# Fitting an antibody to a charged aldolase surface

A surface that mixes acids, bases and exposed backbone is an awkward one to bind, because each polar group that an antibody covers loses water and needs a new partner. This site on a ribulose-5-phosphate 4-epimerase/fuculose-1-phosphate aldolase from Paraburkholderia posed that problem. All structures and binding effects described here were predicted by computation, not measured.

Target sequence: MHLHNTAGVAVSAQPEGLLPASQHALRFYGQLAYHDYEGLAFTPAEGERLVAHLADHPAMLLRNHGTLTLGRTVAEAYVLMATLLKACEIQIQAQTCGAPLVVPTNAVAARTAEQLYDGGAIEGALEWPALLRKLDRLDRGYRT

Starting antibody Fv: VH: EVQLVESGGGLVQPGGSLRLSCAASGFTIGDYYIHWVRQAPGKGLEWVAAIDVGSGNTYYADSVKGRFTISADTSKNTAYLQMNSLRAEDTAVYYCSRARYRYRLDVWGQGTLVTVSS VL: DIQMTQSPSSLSASVGDRVTITCRASQDIYINLAWYQQKPGKAPKLLIYSTEYLRSGVPSRFSGSRSGTDFTLTISSLQPEDFATYYCQQLKGYPVTFGQGTKVEIK

Computed backbone of the complex, before any changes:
């Protein structure tokens, strides 16, 4: 599944790519590949490099281009895409205020990613009001 | 708790057959790849086979291709390795392991010993 | 097929030492490498994936890095529980391949 969403394109253009700045982003901790921009159309040779770079990652940021997800099913690929795009949107919004981002420790990020990786139901299961309460906590500093 | 348990190892003569089982608990194998990796006594790890349980696609090392068959039964949450035409060089501890997205082997069973000897 | 060459095949070290193990891929595998730890009579355990990411519960004294096709596992201050054999694995393609292993022994 491949999309040219504005937030996804924006984050794909950032040197550091997706930061572990939200629960949505933590789904991709250690599970997000990157591929450099190579022009307007995919060649067969670029397709082979994309597959090689993707390897065992469920998602990719295509630098300067957009987002790619590959699930074991179409439904998984769709949920991964929705989560990735939301992670990108949250990152761009958090960066707009100019304040430094608070991110979890590598240990917390690894644990959270493994919980989500093993089929945790929290991605895409959040109601819109629950998501807004989470964003309020993130804006006041990530943690406590 | 996520767990894999191998069984079916034992002593078999050259040319014989053996079927290994890999019983999974705490997760559904239909959402994963299952791998077999073997280790001969005092030697390193050697990959044997993998199955994408959801699609049924299978992959084999050249050393076992045509002799070994990997399979899965989602109703029993169990993967299998059917080993035919066994040779002395197939003697090893056989581990099953899982991968969400192809290669990263994040959970391993305890292993089952297969000895091929006259 | 992708060959993985580990060095050294064994090493002796003392508690507190900095230990470095190297794994070279026969072709470009990008960041697609894992490290496993195996203690005698036990199954391998995944330590690191995608070159540098630690599994949950792996101590922060373990780290991974890459320079081209050369990958390095580092233990910053060796502990008694770290005496084991370490394997690298490429995560790029079938057939899956491992390095031959590096045994870390007490000096």
């Amino acid at each position: 599944m491949h999309l040219h969403n504005t937030a996804g394109v924006a984050v794909s253009a950032q040197p550091e790519g997706l930061l572990p700045a939200s629960q949505h982003a933590l789904r991709f901790y250690g599970q997000l590949a990157y591929h450099d921009y190579e022009g307007l159309a995919f060649t067969p040779a670029e397709g082979e490099r994309l597959v090689a770079h993707l390897a065992d990652h469920p998602a990719m940021l295509l630098r300067n281009h957009g987002t790619l997800t590959l699930g074991r099913t179409v439904a998984e690929a769709y949920v991964l895409m929705a989560t990735l795009l939301k992670a990108c949107e949250i990152q761009i919004q958090a960066q707009t205020c100019g304040a430094p981002l608070v991110v979890p420790t590598n240990a917390v990020a690894a644990r959270t990613a493994e919980q989500l990786y093993d089929g945790g139901a929290i991605e895409g299961a959040l109601e819109w009001p629950a998501l807004l309460r989470k964003l309020d906590r993130l804006d006041r500093g990530y943690r406590t | 708790e996520v767990q894999l348990v191998e069984s079916g190892g034992g002593l078999v003569q050259p040319g014989g057959s053996l079927r290994l089982s890999c019983a999974a608990s705490g997760f559904t194998i239909g959402d994963y790849y299952i791998h077999w990796v073997r280790q001969a006594p005092g030697k390193g790890l050697e990959w044997v086979a993998a199955i994408d349980v959801g699609s049924g696609n299978t992959y084999y090392a050249d050393s076992v291709k045509g002799r070994f068959t990997i399979s899965a039964d989602t109703s029993k949450n169990t993967a299998y390795l059917q080993m035919n035409s066994l040779r002395a060089e197939d003697t090893a501890v056989y581990y099953c392991s899982r991968a969400r997205y192809r290669y990263r082997l994040d959970v391993w069973g305890q292993g089952t010993l297969v000895t091929v000897s006259s | 097929d992708i060959q993985m060459t580990q060095s050294p095949s064994s090493l002796s070290a003392s508690v507190g030492d900095r230990v470095t193990i190297t794994c070279r891929a026969s072709q470009d595998i990008y960041i697609n490498l894992a490290w496993y730890q195996q203690k005698p009579g036990k199954a391998p355990k995944l330590l690191i994936y995608s070159t540098e990411y630690l599994r949950s519960g792996v101590p922060s004294r373990f780290s991974g890095s890459r320079s081209g096709t050369d990958f390095t596992l580092t233990i910053s201050s060796l502990q008694p529980e770290d005496f084991a054999t370490y394997y690298c694995q490429q995560l790029k393609g079938y057939p899956v391949t491992f390095g031959q292993g590096t045994k870390v022994e007490i000096k």

Numbering is sequential along each chain. Antibody residues are marked heavy or light, and all others belong to the target. Each mutant was built on and compared with the current lead, initially the starting antibody.

## The G30 loop and the E114 helix

The first mutant combined heavy Y32->R / light Y30->E / light Y49->W / light L91->R. Heavy Y32 had grazed R72 and D118, while the three light residues had rested on H53, G30 and D56, respectively. The modelled interaction became much weaker. No reliable bound structure emerged, so the contacts offered no explanation.

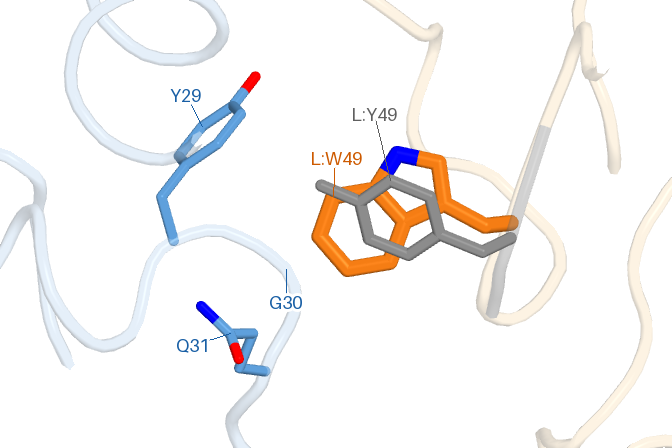
Light Y49->W is shown near target Y29, G30 and Q31, with the old side chain gray, the new one orange and target residues blue. Only one of the repeated predictions is pictured each time, with dashes for its possible hydrogen bonds; the text counts only contacts that most of the models share.

Next came heavy Y103->F / heavy R104->M / light Y53->M / light S56->D. Heavy R104 had formed a salt bridge with D56 and a hydrogen bond to the G30 backbone. Heavy Y103 had touched A55, light Y53 had covered Y29 and G30, and light S56 had met A110, R111 and E114. The result was a far weaker predicted interaction, without a dependable structure. Removing a positive charge from D56 and placing an acid near E114 were both plausible causes.

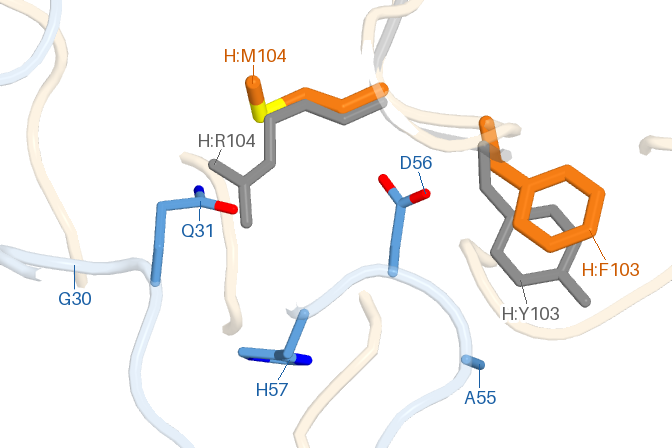
Heavy R104->M / heavy Y103->F are shown with target G30, A55 and D56.

In heavy G54->E / heavy Y103->W / light Y49->P / light R55->K, the original residues had, in order, brushed R72, rested on A55, covered G30 and paired with E114. The modelled interaction weakened. Heavy E54 and light K55 made salt bridges to R72 and E114, and heavy W103 lay against A55 and D56. However, light P49 made no steady contact, and heavy R104 lost its D56 salt bridge and G30 bond. Those losses may have outweighed the gains.

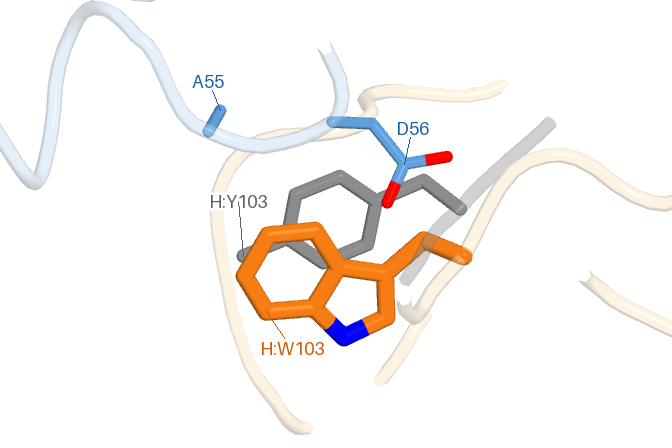
Heavy Y103->W is shown with target A55 and D56.

Light Y53->W / light R55->Y altered two CDR-L2 residues, one lying over Y29 and G30, the other paired with E114. Predicted binding weakened sharply, and the complex could not be placed reliably. Tyrosine cannot replace arginine's charge, which may have mattered, as may tryptophan's bulk.

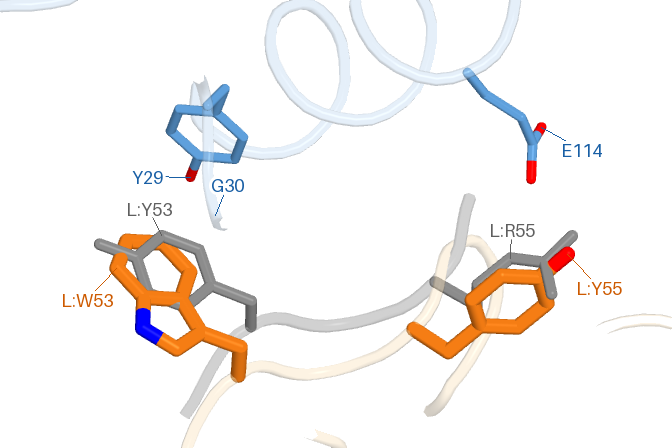
Light Y53->W / light R55->Y are shown with target Y29, G30 and E114.

Light I31->V / light S56->Y changed a residue at the fringe of H57 and the serine against A110, R111 and E114. The modelled interaction stayed about the same, and the swaps were not kept. Light V31 remained peripheral, while light Y56 touched A107, A110 and R111. Its backbone still bonded to E114, which may explain why a much larger side chain was tolerated.

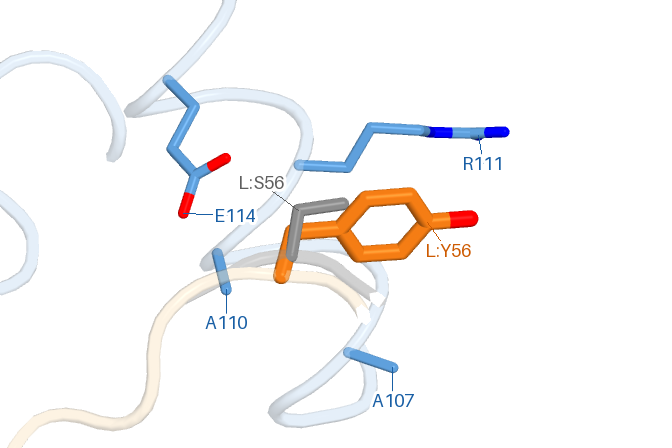
Light S56->Y is shown with target A107, A110, R111 and E114.

## Between R72 and D56

Heavy G54->T / light K92->A replaced residues that had only skimmed R72 and A52, respectively. The modelled interaction grew stronger, and this mutant became the current lead. Heavy T54, in CDR-H2, hydrogen-bonded to R72, as did the backbone of heavy R100, while light A92 hardly reached A55. Giving the target's arginine more partners probably helped, although neither swap was tested alone.

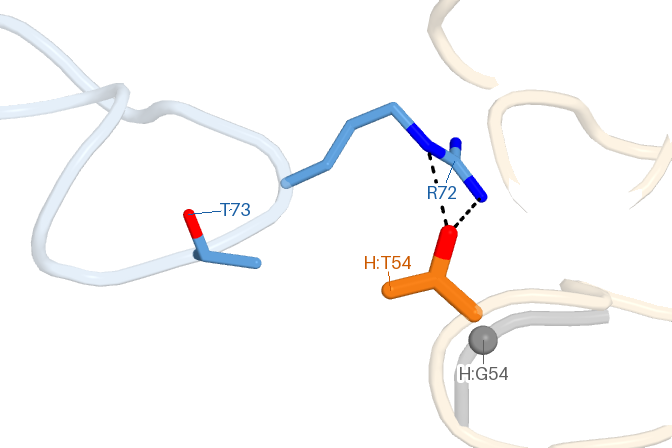
Heavy G54->T is shown with target R72 and T73.

In CDR-L3, light L91->N / light A92->F changed two residues in loose contact with A55, the former also with D56. This pair weakened the computed interaction. Light N91 settled against D56 and light F92 against H53, but hydrogen bonds from the heavy R104 backbone to D56 and from light N32 to A52 disappeared. The new ring may have nudged its neighbours out of position.

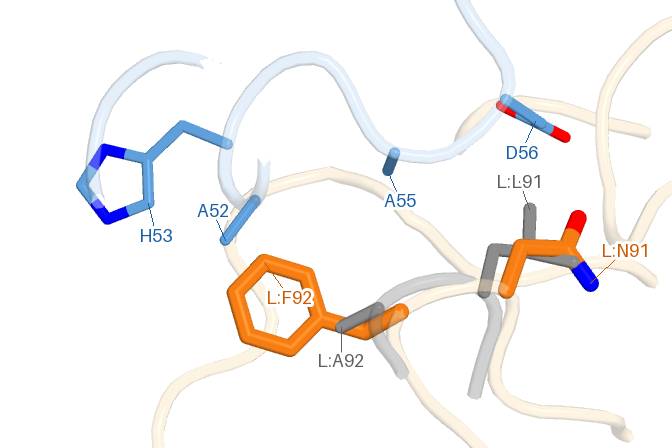
Light L91->N / light A92->F are shown with target A52, H53, A55 and D56.

Another mutant carried heavy Y32->H / heavy Y33->W / heavy Y101->G / light Y49->F. Heavy Y101, in CDR-H3, had hydrogen-bonded to R27 and E76 and lain against D56, P58, R72 and Y117. Heavy Y32 had bonded to R72 and D118, heavy Y33 had touched R72, and light Y49 had covered G30. The modelled interaction came out weaker. Heavy H32 engaged Y117 and light F49 stayed on G30, but heavy W33 lost steady contact and heavy G101 only grazed the surface. Removing the well-connected ring of heavy Y101 was a likely cost.

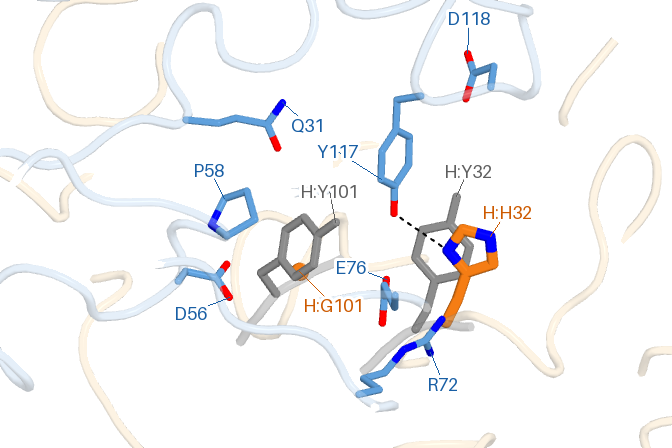
Heavy Y101->G / heavy Y32->H are shown with target D56, P58, R72, E76, Y117 and D118.

Heavy Y32->H / heavy R104->H replaced that same partner of R72 and D118, along with the arginine holding D56 and G30. Predicted binding was essentially unchanged, and the current lead stayed. Heavy H32 again engaged Y117, and heavy H104 hydrogen-bonded to D56, suggesting that a polar partner could stand in for the salt bridge. The result also made heavy H32 a less likely culprit in the preceding mutant.

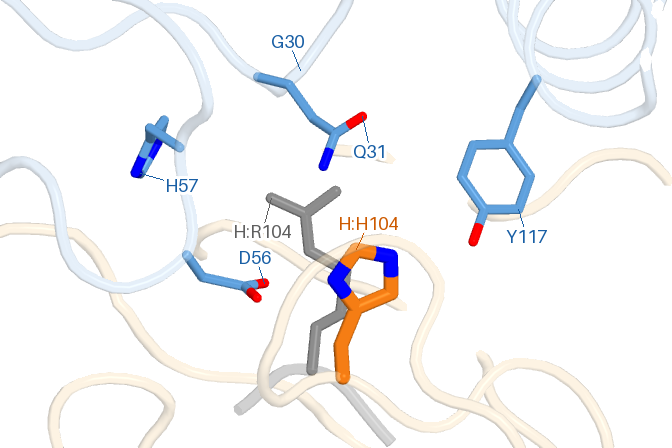
Heavy R104->H is shown with target G30, D56 and H57.

Heavy D31->L / heavy Y32->A / heavy R98->P / heavy R100->Y changed two CDR-H1 residues whose backbones bonded to R72 and two arginines paired with D118 and E76, respectively. A weaker modelled interaction followed. Heavy L31 reached I122 and heavy Y100 hydrogen-bonded to E76, but heavy A32 scarcely met R72 and heavy P98 had no lasting contact. The added packing apparently did not repay the lost charge pairing, and proline may also have strained the loop.

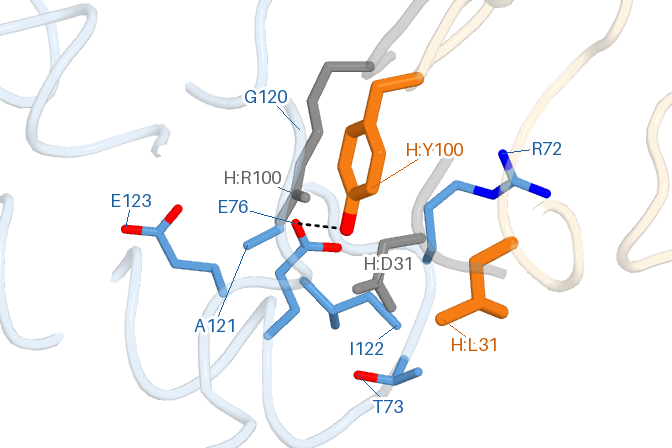
Heavy R100->Y / heavy D31->L are shown with target R72, E76 and I122.

## Around H57 and across to Y117

In heavy D31->Y / heavy Y101->F / light S50->R / light L91->I, the outgoing residues had, in order, bonded to R72, bonded to R27 and E76, bonded to H57, and brushed A55 and D56. The computed interaction got weaker. Heavy Y31 spread over G120, A121 and I122, light R50 bonded to G30, L32 and H57, and light I91 met D56. Yet heavy F101, lacking a hydroxyl, lost its hydrogen bonds, and heavy R104 shed contacts with G30 and D56. The long light R50 may have competed with it for the G30 backbone.

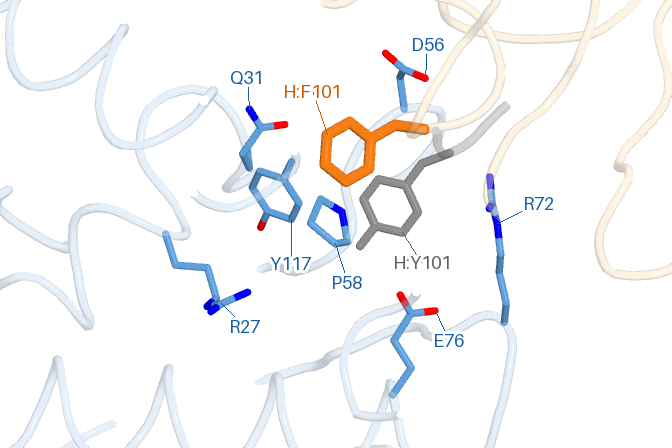
Heavy Y101->F is shown with target R27, D56, P58, E76 and Y117.

Light I31->D / light N32->L / light Y49->F / light L91->T came next. Light N32 had bonded to the A52 backbone and touched A55, and light Y49 had covered G30. Light I31 had only skimmed H57, as light L91 had A55 and D56. The modelled interaction strengthened, making this the current lead. Light D31 hydrogen-bonded to H53 and H57, light L32 nestled against both histidines and D56, light F49 covered Y29 and G30, and light T91 met D56. A carboxylate accepts hydrogen bonds from histidine and leucine can lie against its ring, so this fit plausibly outweighed the contacts that heavy Y101 lost with R72 and E76.

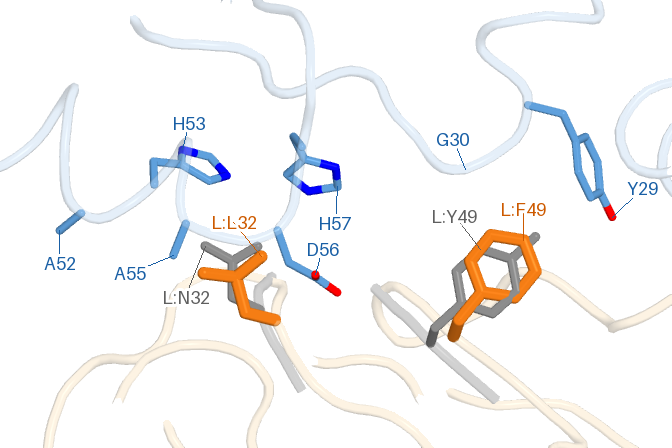
Light N32->L / light Y49->F are shown with target Y29, G30, H53, D56 and H57.

Heavy R102->K / light Y30->N replaced an arginine bonded to the backbone of L54 and A55 and a ring resting on A52 and H53. Binding was predicted to be weaker. Heavy K102 only grazed A55 and D56, light N30 touched just H53, and light D31 lost its H53 bond. Lysine preserved the charge but probably could not reproduce arginine's spread of hydrogen-bond donors.

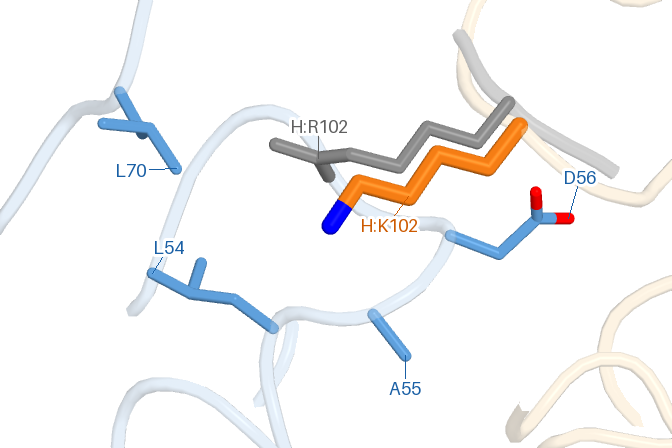
Heavy R102->K is shown with target L54, A55 and D56.

Heavy Y32->S / light L54->F changed a tyrosine bonded to R72 and the Y117 backbone, and a leucine at the edge of Y29 and A110. The modelled interaction became stronger, and both swaps joined the current lead. Heavy S32 hardly touched R72, but the light F54 backbone bonded to Y29. Heavy R100 and light S56 gained contacts with E114, and heavy D106 no longer sat close to the like-charged D118. The benefit may therefore have come from a small resettling of the interface.

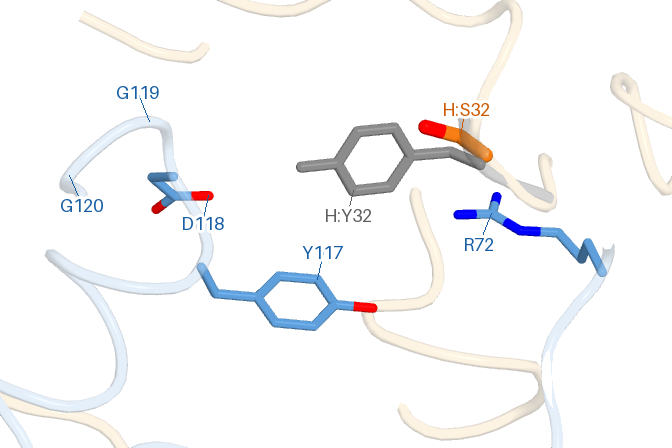
Heavy Y32->S is shown with target R72, Y117 and D118.

## The whole interface

The best design carried heavy Y32->S / heavy G54->T / light I31->D / light N32->L / light Y49->F / light L54->F / light L91->T / light K92->A. Its modelled interaction was far stronger than the starting antibody's, and its interface was predicted with confidence.

Final sequence: VH: EVQLVESGGGLVQPGGSLRLSCAASGFTIGDSYIHWVRQAPGKGLEWVAAIDVTSGNTYYADSVKGRFTISADTSKNTAYLQMNSLRAEDTAVYYCSRARYRYRLDVWGQGTLVTVSS VL: DIQMTQSPSSLSASVGDRVTITCRASQDIYDLLAWYQQKPGKAPKLLIFSTEYFRSGVPSRFSGSRSGTDFTLTISSLQPEDFATYYCQQTAGYPVTFGQGTKVEIK

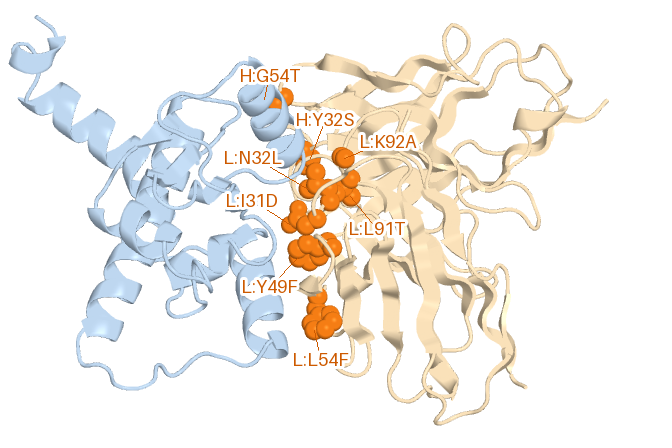
The final complex is shown with the target pale blue, the antibody pale orange and the side chains that differ from the start as orange spheres.

The predictions favored an interface centred on target A55, D56 and H57, held by tyrosine at heavy 101, arginine at heavy 102 and a hydrogen-bond donor at heavy 104. Around this centre they favored an acid at light 31, leucine at light 32, threonine at light 91, and phenylalanine or tyrosine rings at light 49 and 53 over Y29 and G30. Arginines at heavy 98 and light 55 matched D118 and E114, while heavy 32 could be small.

Because the swaps came in groups, these individual preferences remained inferences. The predictions generally disfavored mutants that stripped partners from the target's acids, put proline at contact positions or trimmed heavy Y101, even when new contacts appeared elsewhere.